Binder design against an antibiotic biosynthesis monooxygenase

The target sequence, from a Nitrososphaeria antibiotic biosynthesis monooxygenase: MEKTNENSSFRVLATLEAKSESRQELMDFLVSLVIPARKEEGNISYDLYRSTQNPNEFLFDEVWRTKGDFDRHYDSLKSQNNRERVRGLLAKPLEINTYLRVTE

The starting design, a 91-residue minibinder: NDLYRYLKNLLETGLSYKEMLEEEKSSGGSNKGGGSPISPRLERYARAFIRFYNSIVGDIKEDDDDDDDDDVKELKSQLKVVHEEILRLLQ

Co-folded model of the target and the binder:
Amino acid sequence: MEKTNENSSFRVLATLEAKSESRQELMDFLVSLVIPARKEEGNISYDLYRSTQNPNEFLFDEVWRTKGDFDRHYDSLKSQNNRERVRGLLAKPLEINTYLRVTE
Amino acid sequence: NDLYRYLKNLLETGLSYKEMLEEEKSSGGSNKGGGSPISPRLERYARAFIRFYNSIVGDIKEDDDDDDDDDVKELKSQLKVVHEEILRLLQ
């Protein structure tokens, strides 16, 4: 019996930094993504944080059953116009880093 | 076209909130104003969507110039209706 990915869930940390004048607009957009994302197939958790050190910085901490589940989620968000509008709110490029769990 | 996809994705997000709000209101059973039967978390997220829509509505109107095709015009109309329905459900 082949084990699924239950011991190697796929974690994503996405860091976004708003331009100061656009902080609230970016935050509203990011918050609006949370509940729909949690309903997607393969989502284990989907949480948004605001940095205590830089008030313009936000972090999504996402856990997905597989990389394919995250890829499908991310592809649904990547319309060119959506990407351009979000990029206009950002002080620097979106950074996405992915991880596999090492501890239990 | 990219504008069409953008508006369609935004509409789908709005429809998701409308559906969730309708489900909670029917489960909550409250028919009177004043307090919301909606969970505080759902209300907070739905209002974030509303604020985001309001921040971009001017851009959507500018994209509504004479050259928008019929499909884009329809999505803008549907999005406006969904936005108004979400506001009503949050009352």

The site comprises a helical stretch of the target from Gln24 to Lys39 and a helix-and-loop patch from Ser79 to Arg85. Nothing here is measured: structures and binding effects are all model predictions. Substitutions are made in the binder, and each variant is built from and compared with the current lead. The first lead is the starting design, which the model cannot place reliably on the target.

1. Problem: Would Y6F in helix 1 and R51E in helix 2 make the binder better? Solution: Probably not; it looks worse. One substitution removes a hydroxyl and the other reverses a charge, but neither design docks convincingly, so contacts offer no explanation.

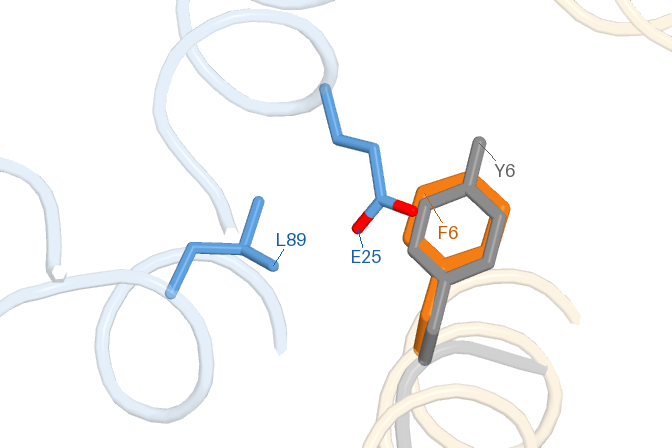
Y6F near target Glu25 and Leu89, with the old binder overlaid on the new pose (old side chain gray, new orange, target blue). Only one of the repeated predictions is pictured each time, with dashes for its possible hydrogen bonds; some don't hold up in repeat predictions, and the text doesn't count them.

2. Problem: Briefly, what does F52N in helix 2 do to binding? Solution: It is predicted to impair it. A small polar amide replaces an aromatic ring, and the binder's placement stays uncertain.

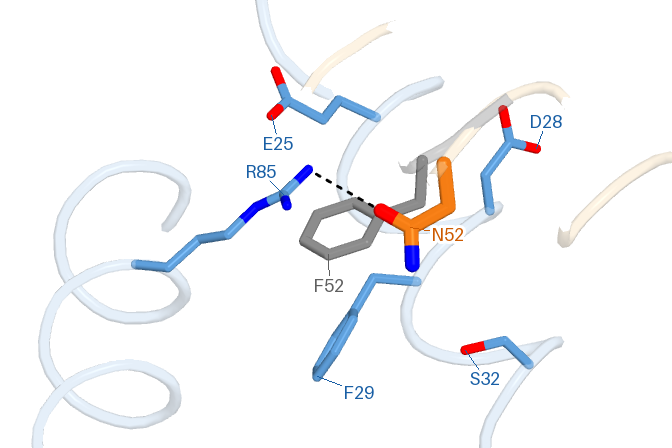
F52N with target Glu25, Asp28, Phe29, Ser32 and Arg85.

3. Problem: Is the F52L variant an improvement or a regression? Solution: A predicted regression. Leucine keeps the position hydrophobic, which is evidently not enough to replace the ring, though there is still no dependable pose to interpret.

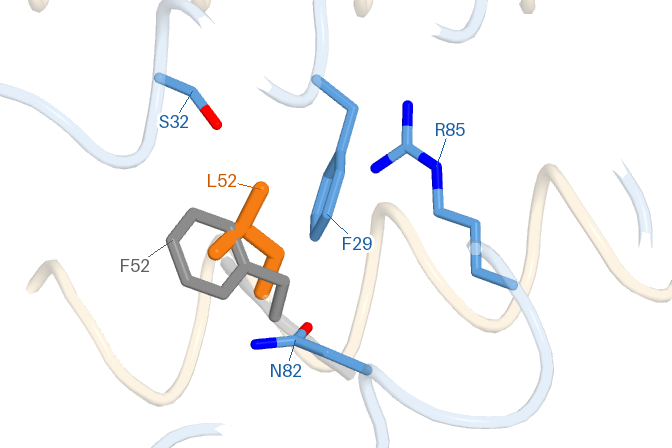
F52L near target Phe29, Ser32, Asn82 and Arg85, with the old binder overlaid on the new pose.

4. Problem: Do Y6E and S16I, both in helix 1, help the binder stick? Solution: Yes, predicted binding improves greatly. A defined pose appears. Glu6 lies against target Asn81 and forms a salt bridge with target Arg85, while Ile16 packs against target Pro36 and Lys39. A charge pair and a hydrophobic contact plausibly anchor the helix at separate points, though their shares are unknown. This variant becomes the current lead.

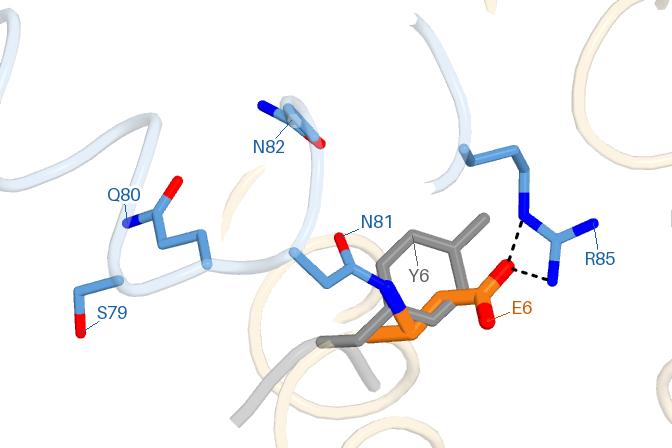
Y6E with target Ser79, Gln80, Asn81, Asn82 and Arg85.

5. Problem: What is the expected outcome of I16D with R41Y in helix 2? Solution: Probably much weaker binding. The reliable pose disappears. Tyr41 removes a positive charge close to target Arg38, which ought to help, but Asp16 puts a carboxylate where isoleucine meets target Pro36 and Lys39. Lost hydrophobic packing is the likelier cause.

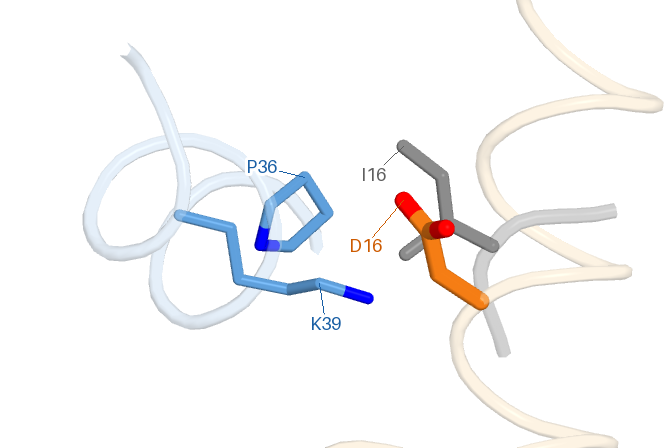
I16D with target Pro36 and Lys39.

6. Problem: Would R51Y and F52M make the binder better? Solution: Probably not; it looks far worse. In the lead, Arg51 forms a salt bridge with target Asp28, and Phe52 rests on target Glu25, Asp28 and Phe29. The variant gives up both the charge and the flat ring, and either loss could explain why it no longer docks clearly.

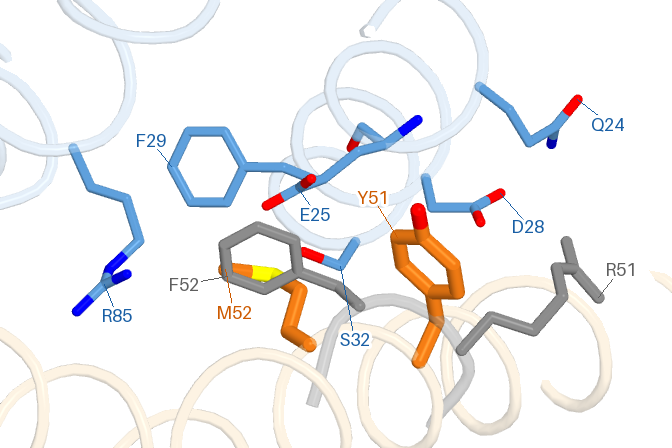
R51Y and F52M overlaid on the earlier pose, with target Glu25, Asp28 and Phe29.

7. Problem: Briefly, how do R5T in helix 1, R41W and Y45G in helix 2 affect binding? Solution: Little or no effect is predicted. Position 5 only grazes the target around Ser79 and Gln80 in both designs. Trp41 trades the like-charge approach to target Arg38 for packing on target Val34 and Ile35. Gly45, however, gives up tyrosine's packing on target Val31, Val34 and Ile35, and binder Phe49 loses touch with target Ser32. Gains and losses may cancel, and the lead stays.

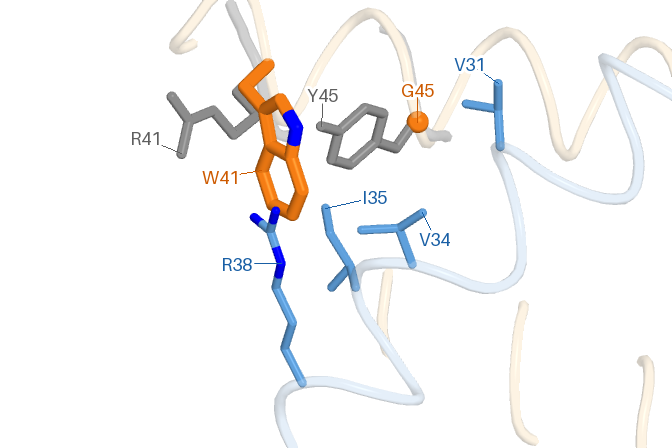
R41W and Y45G with target Val31, Val34, Ile35 and Arg38.

8. Problem: Is the variant with N9L and Y17N in helix 1, plus F52H, an improvement or a regression? Solution: A large predicted regression. The lead's Asn9 touches target Gln80, while Tyr17 hydrogen-bonds to the backbone of target Ser32 and packs on that residue, Ile35 and Pro36. Shrinking Tyr17 and making the ring at 52 smaller and more polar could each account for the unsettled pose; Leu9 cannot be judged separately.

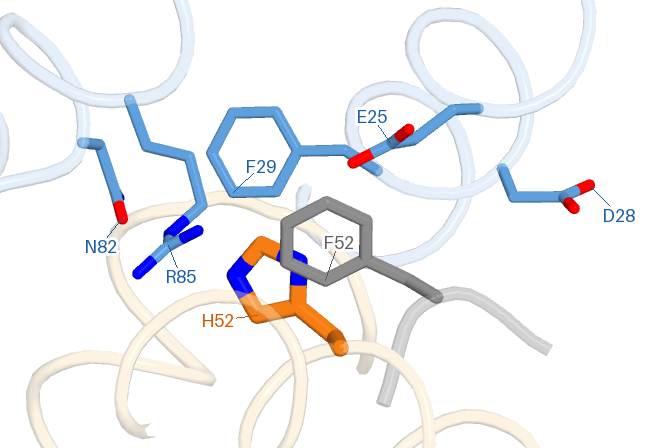
F52H overlaid on the earlier pose, with target Glu25, Asp28 and Phe29.

9. Problem: Do R51K, I56L and D59E, all in helix 2, help the binder stick? Solution: No, predicted binding is much worse. In the lead, Arg51 pairs with target Asp28, Ile56 packs against target Arg85, and Asp59 forms a salt bridge with that arginine. Each substitution preserves charge or hydrophobicity, yet the model can no longer place the binder, suggesting that reach and shape matter here.

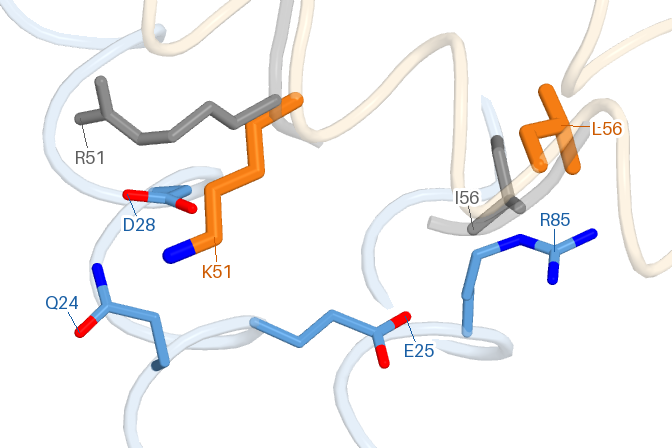
R51K and I56L overlaid on the earlier pose, with target Asp28 and Arg85.

10. Problem: What is the expected outcome of F52Y? Solution: Probably improved binding. Tyrosine meets the same target residues as phenylalanine: Glu25, Asp28 and Phe29. Its hydroxyl may suit these partly polar surroundings, but the contacts themselves do not explain the gain. Tyr52 is carried forward.

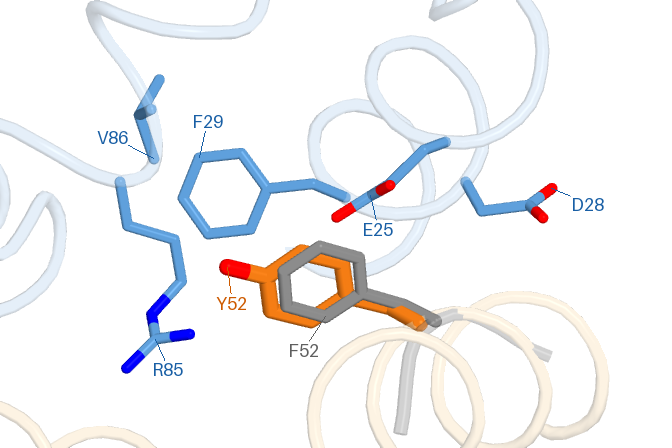
F52Y with target Glu25, Asp28, Phe29, Arg85 and Val86.

11. Problem: Would L10I in helix 1 and R51K make the binder better? Solution: Probably not; it looks far worse, with no trustworthy pose. Leu10 has no consistent target contact, so suspicion falls on lysine, which may engage target Asp28 less well than arginine's broad guanidinium group. Isoleucine could also disturb the binder's own helix packing.

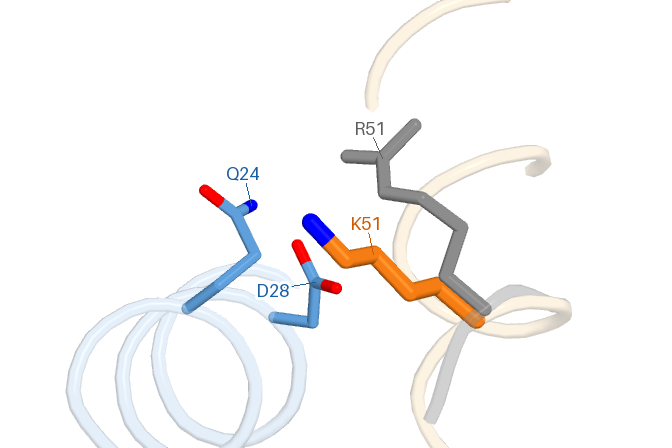
R51K overlaid on the earlier pose, with target Gln24 and Asp28.

12. Problem: Briefly, what do R51Q and Y52R do to binding? Solution: They are predicted to impair it severely. Glutamine cannot keep the salt bridge to target Asp28, and arginine removes the ring lying against target Phe29. Moving the positive charge along by one residue apparently does not compensate, and docking becomes uncertain.

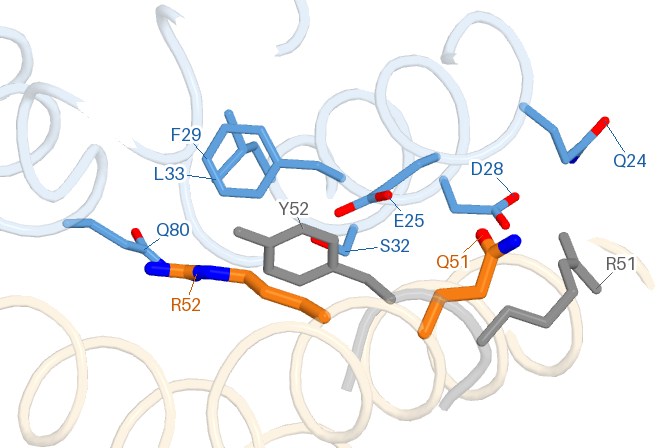
R51Q and Y52R overlaid on the earlier pose, with target Glu25, Asp28 and Phe29.

13. Problem: Is the E6D, Y17Q variant an improvement or a regression? Solution: A large predicted regression. In the current lead, Glu6 hydrogen-bonds to target Asn82 and pairs with target Arg85; the shorter aspartate may not reach them. Glutamine lacks the ring that Tyr17 lays against target Ser32, Ile35 and Pro36. Either change might cost the binder its defined pose.

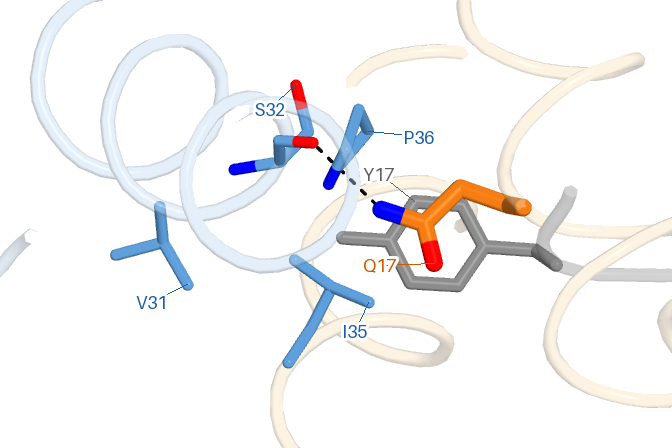
Y17Q with target Val31, Ser32, Ile35 and Pro36.

14. Problem: Do N9F, M20E and S27A, all in helix 1, help the binder stick? Solution: Yes, predicted binding improves. Phe9 keeps asparagine's contact with target Gln80 and also reaches the hydrophobic target residues Phe29 and Leu33. Glu20, like methionine, packs on target Ile35, but turns the contact with target Lys39 into a salt bridge. Position 27 stays off the interface, and binder Tyr45 loses contact with target Val34. The new packing and charge pair plausibly share the gain, and all three substitutions are kept.

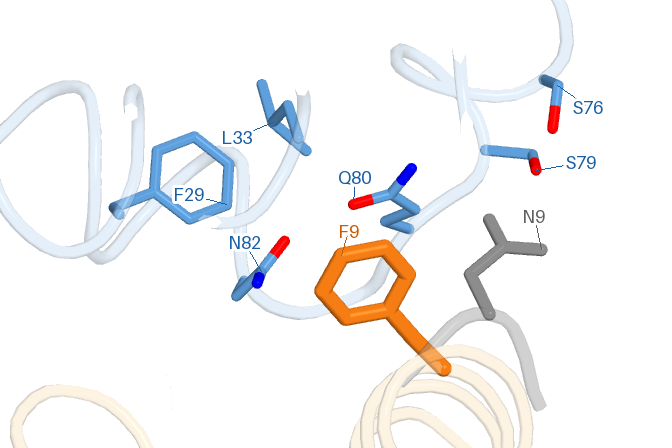
N9F with target Phe29, Leu33 and Gln80.

15. Problem: What is the expected outcome of S55T in helix 2 with D63K in a loop? Solution: Probably improved binding. Thr55 still packs against target Glu25 but lacks serine's hydrogen bond to it, and position 63 makes no lasting contact in either design. The contacts leave the gain unexplained, although an added methyl or a less negative overall charge might contribute. Both substitutions join the current lead.

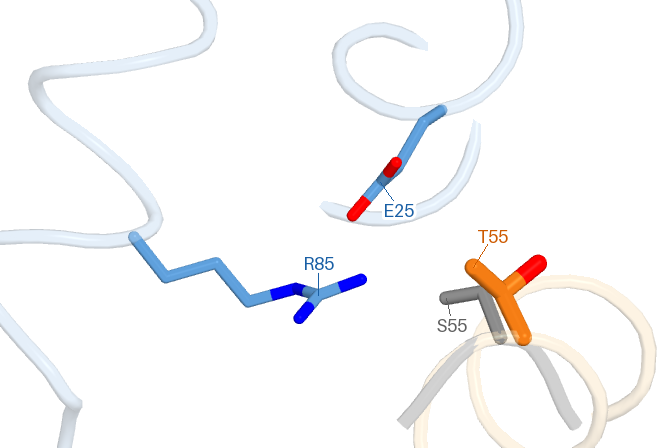
S55T with target Glu25 and Arg85.

16. Problem: Would I16Y and Y45H make the binder better? Solution: Probably not; it looks far worse, and the binder's position becomes unclear. Tyrosine may be too bulky where Ile16 meets target Pro36 and Lys39, while histidine may be a poor match for target Val31 and Ile35, which Tyr45 covers. The two effects cannot be separated.

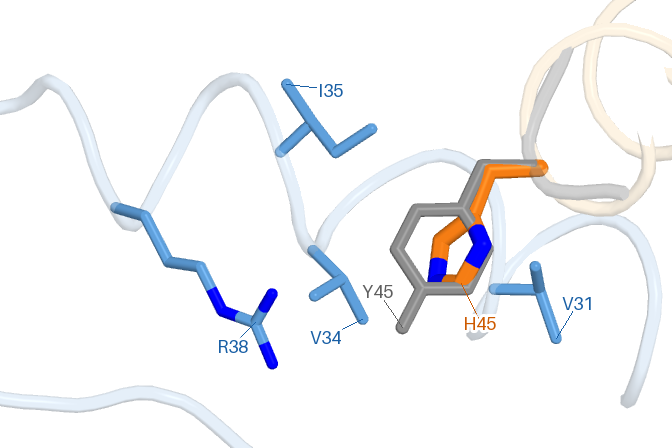
Y45H with target Val31, Val34, Ile35 and Arg38.

The best design overall is variant 15, with a confidently modelled interface and far better predicted binding than the start. It carries Y6E, N9F, S16I, M20E, S27A, F52Y, S55T and D63K.

Its sequence: NDLYRELKFLLETGLIYKEELEEEKSAGGSNKGGGSPISPRLERYARAFIRYYNTIVGDIKEKDDDDDDDDVKELKSQLKVVHEEILRLLQ

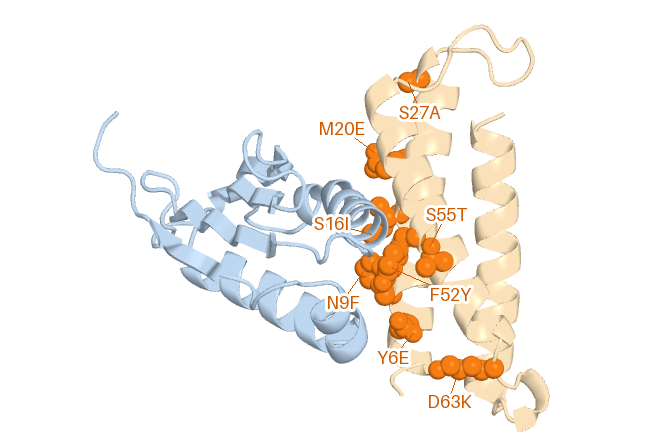
The final complex, target pale blue and binder pale orange, with side chains that differ from the start as orange spheres.

For this target, the predictions favor a hydrophobic middle flanked by complementary charges. The binder's aromatic residues cover that middle: Phe9 on target Phe29 and Leu33, Tyr17 on target Ser32, Ile35 and Pro36, and Tyr52 on target Glu25, Asp28 and Phe29. Only Tyr52 shows its benefit in isolation. Binder Ile16 supplies compact packing on target Pro36, and binder Tyr45 covers target Val31 and Ile35.

Around them, the predictions favor binder Glu20 opposite target Lys39, Arg51 opposite target Asp28, and Asp59 and Ile56 at target Arg85. Binder Glu6 sits by target Asn82, although its earlier salt bridge is absent from the final model.

They argue against removing the rings at binder positions 17 and 52, putting a charged or bulky residue at 16, or replacing Arg51, even with lysine. Most of these warnings come from combined substitutions, so they are clues rather than proof about any single position.